# Tuning a nanobody against a DUF309 protein

The target is a DUF309 domain-containing protein from Bacteroidota: MKTLNDDSEFYEALQKQFPPAEWPLSLQALWYAANKNWKASHEIAQDLNTVIGSWIHAHLHRVEGDAYNAGYWYSRAKRPFAKNDFDEELHEILNYAIQVSY

The starting nanobody is: ELQLVESGGGLVQAGGSLTVSCAASGFTLLFYDKGWSRQAPGKERELVAMITSGGSTKYADTVEGRFTISRDNAKNTLYLQMNSLKPEDTAMYYCVAIWTIETTNRIVEKDYWGQGTQVTVSG

Structure prediction before any mutation:
């Protein structure tokens, strides 16, 4: 099942005060990360046991400079430790989320 | 990545008006603090106008009352309306976007800059 058809729906939703409640928690966590609310994103992502949840969680630890925890969560997401800009990684996670079923 | 492209610069007579714009691509400007910086030949860059993600504006003293910053979130575009232009306003005008995020361990800030658009005020 596909929650988003393209990234424009995600960007449009970023204008709202809260993420759409009908979105999977992984997309809600991504919404908070893109909206620069690290704490709210982390509170959701830390309890997600999915590839996308682990990737968001890894990203958040990389942003805060916690390389040890970031590395753990990148491994859980089966991805290398990212070296790109933080907003570039968010865009990659969003593209992944658009392409996959939940 | 976020990419910024300015347009609308040109030659204008003193007392005239000009609007410059900044189109963003790659990611939304909605949650960035964004604005305009200018650099005249031989001078340091000067922050001219900023609009925060929440919509609050701030201007340099040298342009307040004459310049107005605005945004069109749907078009991912930032504008600077410049009125009552003076020869001293001659400069390269750069669009800037600032991403600031507070985490448990640190505050992270990253800025993005356009290539600039030239504004020249004659007379």
């Amino acid at each position: 099942m596909k929650t988003l058809n393209d990234d424009s729906e995600f960007y449009e939703a970023l204008q709202k005060q809260f993420p759409p409640a009908e979105w999977p928690l992984s997309l809600q966590a991504l919404w908070y990360a893109a909206n620069k609310n690290w704490k709210a994103s982390h509170e959701i992502a830390q309890d997600l046991n999915t590839v996308i949840g682990s990737w968001i969680h890894a990203h958040l630890h990389r942003v805060e400079g916690d390389a040890y925890n970031a590395g753990y969560w990148y491994s859980r997401a089966k991805r290398p430790f990212a070296k790109n800009d933080f907003d570039e990684e968010l865009h990659e996670i969003l593209n992944y989320a658009i392409q996959v079923s939940y | 990545e976020l990419q910024l492209v300015e347009s609308g610069g040109g030659l204008v007579q003193a007392g005239g008006s000009l609007t410059v714009s900044c189109a963003a691509s790659g990611f939304t400007l909605l949650f960035y603090d964004k604005g305009w910086s200018r650099q005249a030949p031989g001078k340091e860059r000067e922050l001219v106008a900023m609009i925060t993600s929440g919509g609050s504006t701030k201007y340099a003293d040298t342009v307040e009352g004459r310049f107005t910053i605005s945004r069109d979130n749907a078009k991912n575009t930032l504008y600077l309306q410049m009125n009552s232009l003076k020869p001293e306003d001659t400069a390269m005008y750069y669009c800037v976007a600032i991403w600031t995020i507070e985490t448990t361990n640190r505050i992270v800030e990253k800025d993005y800059w356009g290539q600039g658009t030239q504004v020249t005020v004659s007379g």

The site is largely helical. It offers nonpolar surfaces at Leu14, Trp38, Val63 and Phe86, alongside charges at Lys36, Glu64, Asp85 and Asp87. The nanobody meets it mainly through two binding loops, CDR1 and CDR3. Residues are numbered sequentially along each chain, not by an antibody scheme.

All structures and binding effects here are predictions, and experiments could tell a different story. Each trial makes one swap in the parent sequence, the best binder so far, and is judged against it.

## 1. Asp33Glu

Binder Asp33, in CDR1, only grazes target Lys36. What does a longer acid do?

Result: The swap is expected to reduce affinity. The variant has no reliable pose, so contacts cannot explain why.

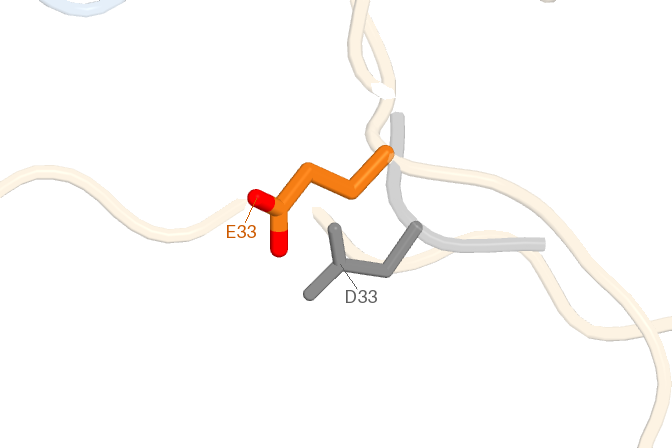
Asp33Glu, with the old side chain gray and the new one orange; target residues, blue in close-ups, are too distant to appear here. Only one of the repeated predictions is pictured each time, with dashes for its possible hydrogen bonds; some don't hold up in repeat predictions, and the text doesn't count them.

## 2. Lys110Arg

In CDR3, Lys110 forms a salt bridge with target Asp85. Can arginine stand in?

Result: A large drop in affinity is predicted, and the binding geometry is uncertain. Both residues are positive, so size or shape probably matters too.

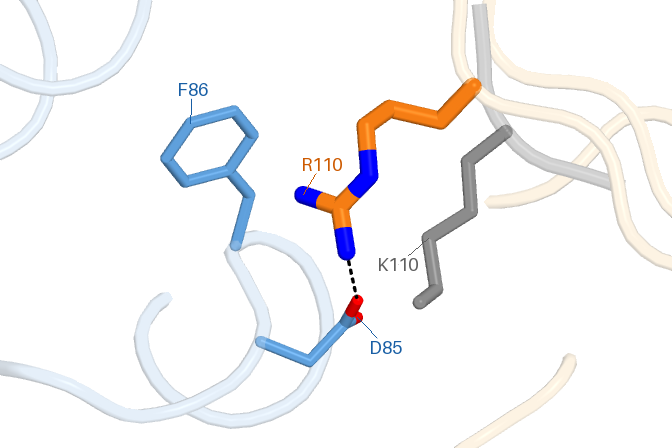
Lys110Arg beside target Asp85 and Phe86.

## 3. Ile101Phe

Ile101, also in CDR3, rests against target Lys36 and Trp38. How does an aromatic ring fare there?

Result: Phenylalanine is expected to reduce affinity sharply. No dependable pose emerges, but the ring may be too bulky for the space.

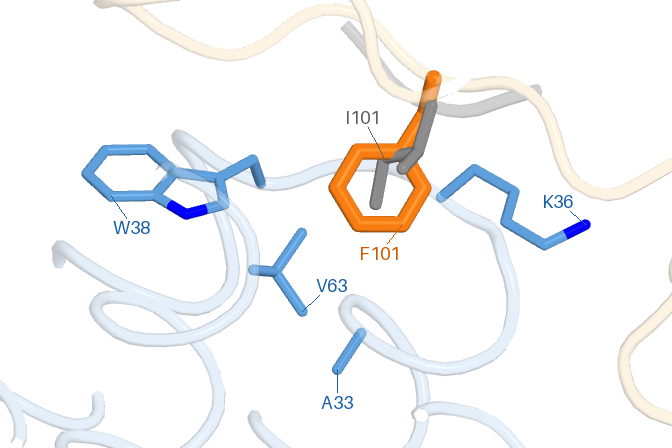
Ile101Phe with target Ala33, Lys36, Trp38 and Val63.

## 4. Ile101Tyr

What if the same isoleucine, lying against target Lys36 and Trp38, becomes a ring with a hydroxyl?

Result: Predicted affinity again falls steeply, without a trustworthy pose. Together, the two swaps suggest that this spot prefers a compact aliphatic side chain.

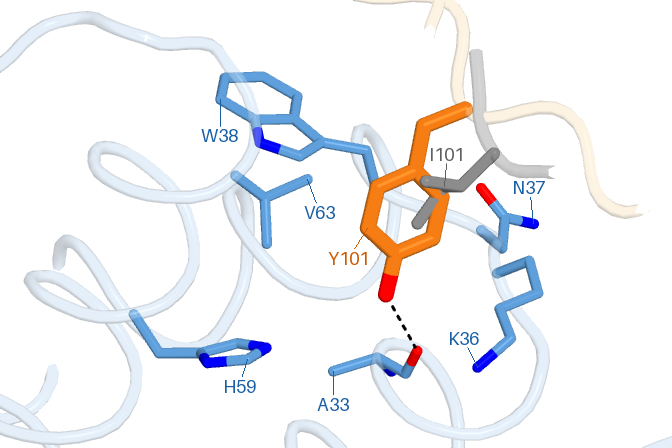
Ile101Tyr among target residues including Lys36, Trp38, His59 and Val63.

## 5. Tyr32His

CDR1's Tyr32 hydrogen-bonds to target Asp87. Can histidine play that part?

Result: The swap is expected to reduce affinity greatly, and the binder cannot be placed with confidence. Histidine may be too short to reach the acid.

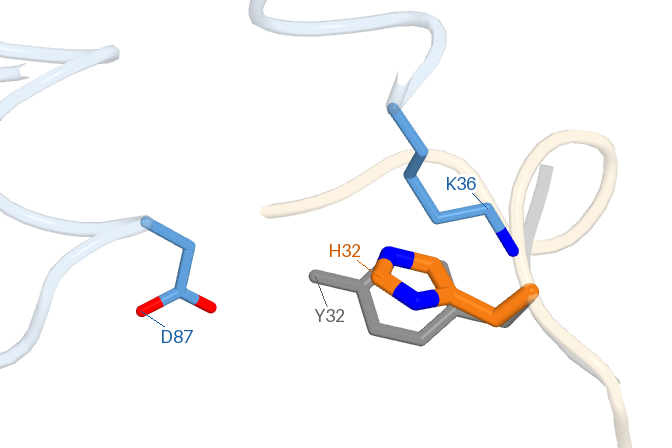
Tyr32His, overlaid near target Lys36 and Asp87.

## 6. Phe31Ile

Phe31 in CDR1 touches target Leu14, while its backbone hydrogen-bonds to target Lys36. What happens with a smaller, branched side chain?

Result: Isoleucine is expected to enhance affinity greatly, and it joins the parent sequence. It keeps the backbone bond and meets target His91. Binder Phe27 now also touches His91, Tyr32 hydrogen-bonds to it, and Thr103 reaches target Val63. Removing the ring plausibly lets the loops settle more closely.

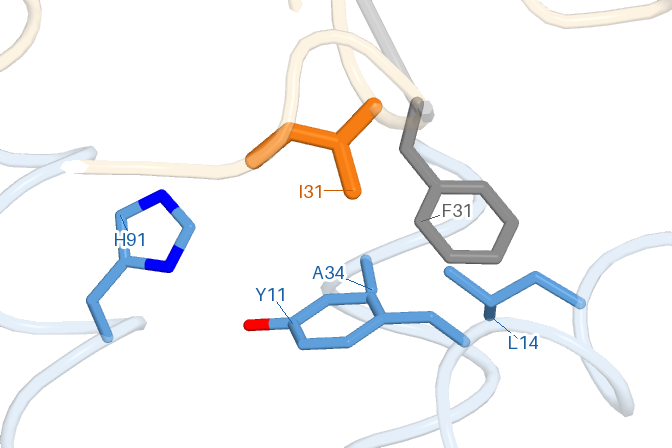
Phe31Ile, overlaid near target Tyr11, Leu14, Ala34 and His91.

## 7. Lys110Pro

Binder Lys110 lies against target Asp85 and pairs with its charge. How does proline compare?

Result: Modelled affinity is far lower, with the pose unresolved. Proline cannot form the salt bridge, and its rigid backbone may distort CDR3.

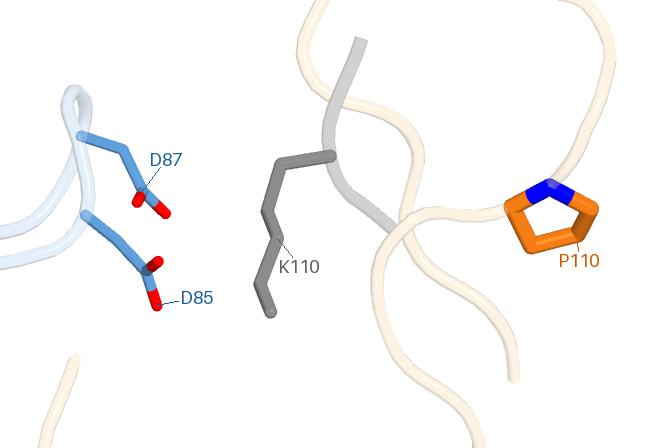
Lys110Pro, overlaid near target Asp85 and Asp87.

## 8. Ile31Val

Binder Ile31 contacts target His91 and bonds through its backbone to Lys36. What does trimming one carbon do?

Result: Valine is expected to reduce affinity. It retains the backbone bond but touches target Ala34 instead of His91. Among other shifts, binder Tyr32 loses its His91 bond and Glu1 approaches the like-charged target Asp85. Valine seems too small to support the same fit.

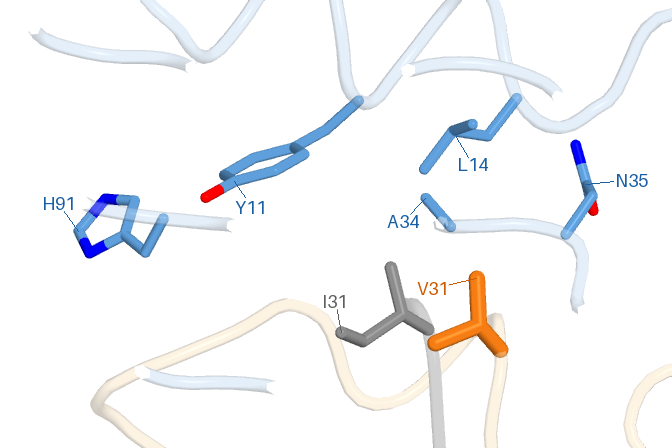
Ile31Val with target Tyr11, Leu14, Ala34, Asn35 and His91.

## 9. Ile31His

Can a polar ring take the place of binder Ile31, next to target His91 and Lys36?

Result: Much weaker binding is predicted, with no convincing pose. Like phenylalanine, histidine may have an awkward shape for this space.

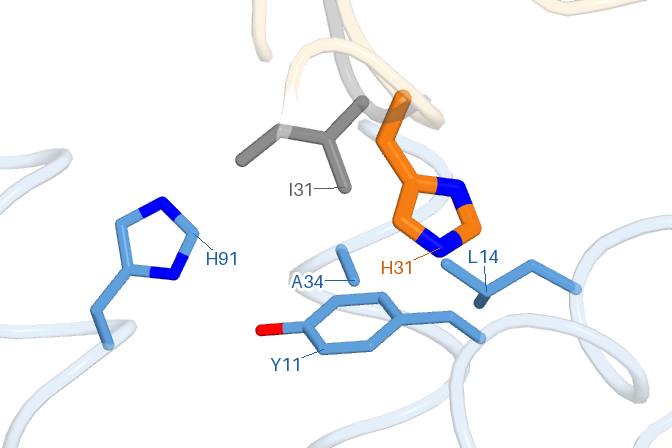
Ile31His, overlaid near target Tyr11, Leu14, Ala34 and His91.

## 10. Ser53Met

In CDR2, Ser53 hydrogen-bonds to target Lys36. What follows from a longer, nonpolar side chain?

Result: Methionine is expected to enhance affinity and is carried forward. It lies along target Asn35 and Lys36. Lysine's stem is hydrocarbon, and covering it may be worth more than a hydrogen bond that water can replace.

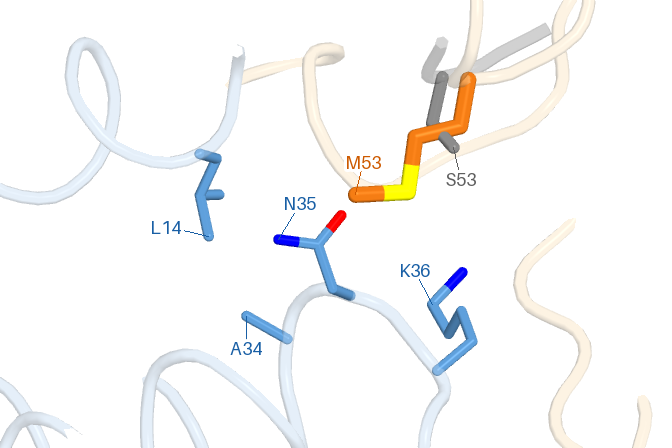
Ser53Met with target Leu14, Ala34, Asn35 and Lys36.

## 11. Asn105Thr

CDR3's Asn105 both touches and hydrogen-bonds to target Glu64. How does threonine compare?

Result: Predicted affinity is essentially unchanged, and the parent sequence keeps asparagine. Threonine bonds to the backbone of Glu64, which may compensate in this setting.

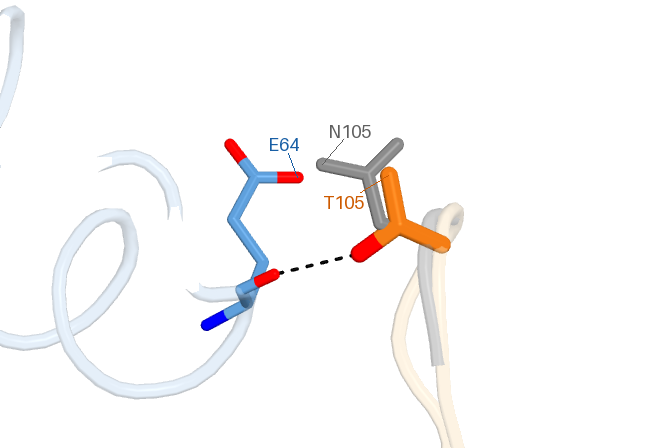
Asn105Thr beside target Glu64.

## 12. Leu30Arg

Leu30 in CDR1 leans on target Tyr11. What does a long, positive side chain do here?

Result: An increase in affinity is expected, so arginine stays. It still leans on Tyr11, so direct contacts do not explain the gain. Attraction to nearby target Glu12 may contribute.

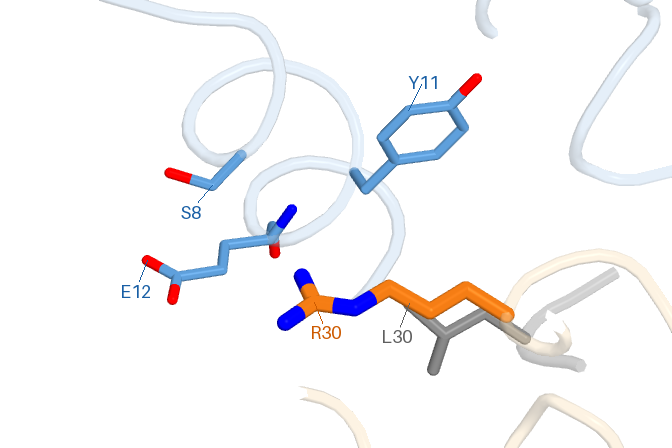
Leu30Arg with target Ser8, Tyr11 and Glu12.

## 13. Asn105Val

Binder Asn105 offers target Glu64 both packing and a hydrogen bond. What if it becomes nonpolar?

Result: Valine is expected to reduce affinity sharply. It touches Glu64 without the bond, probably leaving the acid short of a polar partner. CDR1 also shifts, with Ile31 and Tyr32 losing their contacts to target His91.

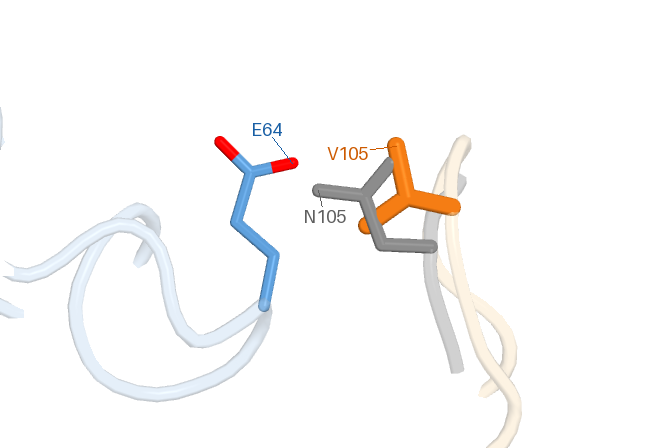
Asn105Val beside target Glu64.

## 14. Phe27Ser

The ring of CDR1's Phe27 sits against target Glu88 and His91. How does a small, polar residue fare?

Result: Computed affinity falls. Serine makes no lasting target contact, and binder Ile31 and Tyr32 lose their hold on His91. The ring appears to brace this cluster.

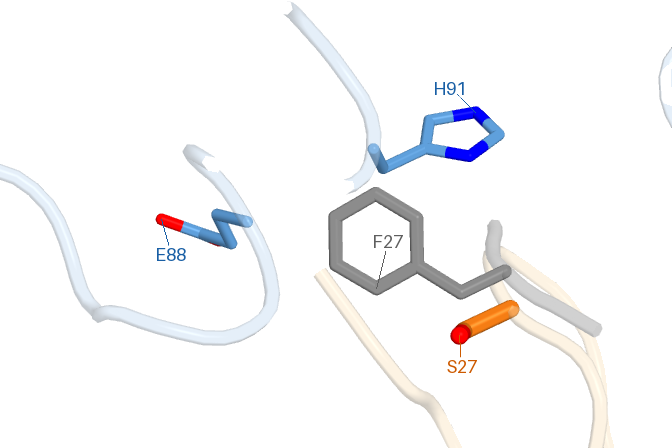
Phe27Ser with target Glu88 and His91.

## 15. Asn105Thr with Arg30 present

Binder Asn105 still touches and bonds to target Glu64. What does threonine do now that the parent sequence carries Arg30?

Result: This time it is expected to reduce affinity. Threonine again bonds to the Glu64 backbone, but binder Tyr32 loses its bond to target His91. A swap's effect may therefore depend on the surrounding sequence.

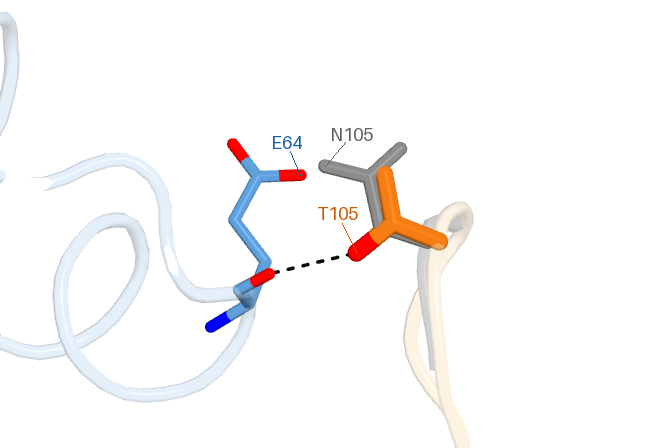
Asn105Thr next to target Glu64.

## 16. Val108Ala

Val108 in CDR3 nestles against target Val63 and Phe86. What does shortening it do?

Result: Weaker binding is predicted. Alanine reaches only Phe86, and binder Ile31 and Tyr32 lose their contacts with target His91. Valine's branches probably help span the nonpolar patch.

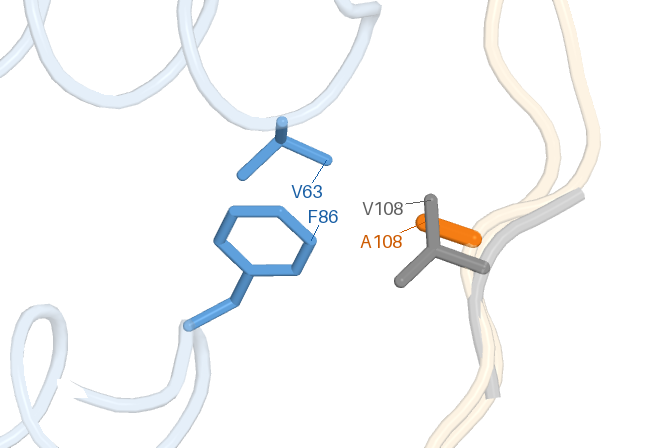
Val108Ala with target Val63 and Phe86.

## 17. Ile31Gln

Binder Ile31 now touches target Tyr11 and His91, with its backbone bonded to Lys36. How does a flexible amide compare?

Result: Glutamine is expected to reduce affinity greatly. It keeps the Tyr11 and Lys36 contacts, touches target Leu14 and bonds to the Ala34 backbone. However, it leaves His91, and binder Tyr32 loses its bond there. The new contacts apparently cannot replace isoleucine's nonpolar fit.

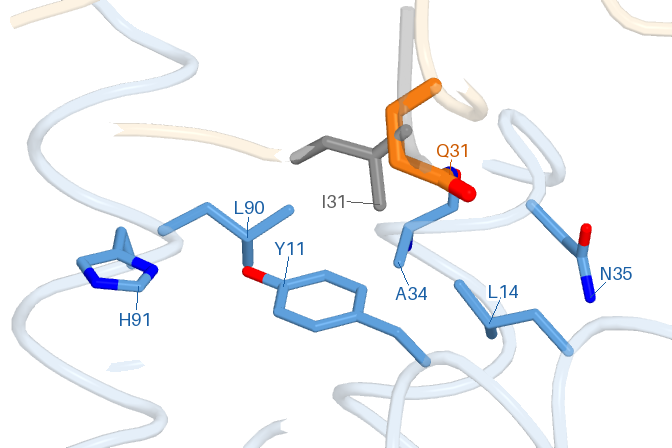
Ile31Gln among target residues including Tyr11, Leu14, Ala34 and His91.

## 18. Phe27Tyr

Binder Phe27 rests on target Glu88 and His91. What does adding a hydroxyl do?

Result: Tyrosine is expected to enhance affinity and is kept. It touches the same two residues with no new hydrogen bond, so the cause is unclear. Its polar tip may better suit these surroundings.

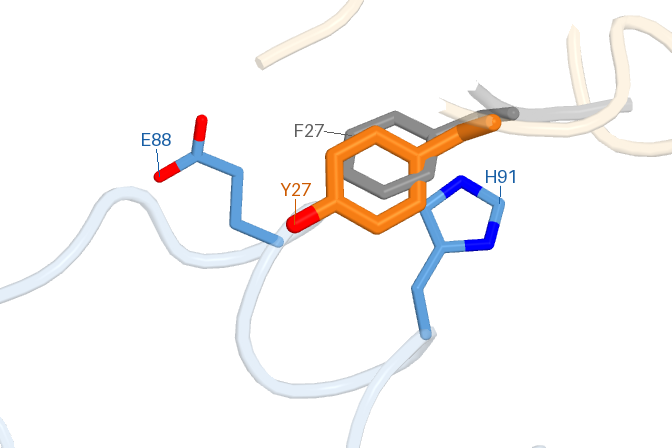
Phe27Tyr with target Glu88 and His91.

## What this target wants

The best design combines Phe27Tyr, Leu30Arg, Phe31Ile and Ser53Met. Its modelled interface is confident, and it is expected to bind far more tightly than the starting nanobody.

Its sequence is: ELQLVESGGGLVQAGGSLTVSCAASGYTLRIYDKGWSRQAPGKERELVAMITMGGSTKYADTVEGRFTISRDNAKNTLYLQMNSLKPEDTAMYYCVAIWTIETTNRIVEKDYWGQGTQVTVSG

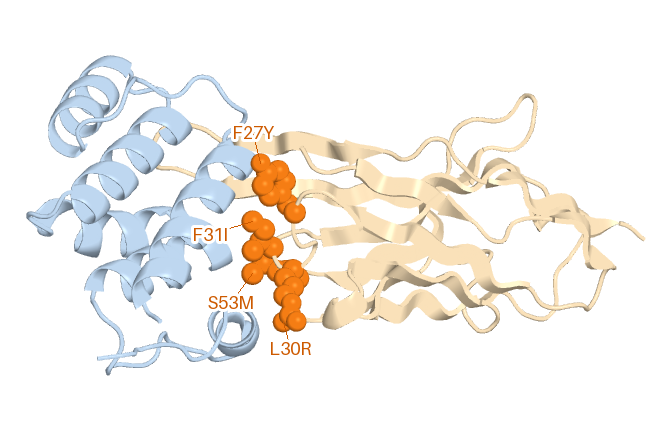
The final complex, with the target pale blue, the binder pale orange and the side chains that differ from the start as orange spheres.

In CDR1, the predictions favor a cluster around target His91: an aromatic residue at 27, preferably tyrosine, isoleucine at 31, and Tyr32 hydrogen-bonding to both His91 and Asp87. Arginine suits position 30, where the final model shows it against target Tyr11 and in a salt bridge with Glu12. In CDR2, methionine at 53 covers target Asn35 and Lys36.

In CDR3, they favor branched nonpolar residues, with Ile101 against target Lys36 and Trp38 and Val108 across Val63 and Phe86. Asn105 and Lys110 supply partners for the target acids Glu64 and Asp85. Binder Trp99, Thr103, Thr104, Arg106 and Tyr112 also line the interface, though no trial tests them.

The predictions argue against rings at 101; rings, polar residues or valine at 31; small residues at 27 and 108; and a nonpolar residue at 105. Even conservative swaps such as Asp33Glu and Lys110Arg lower predicted affinity, so matching the charge is not enough.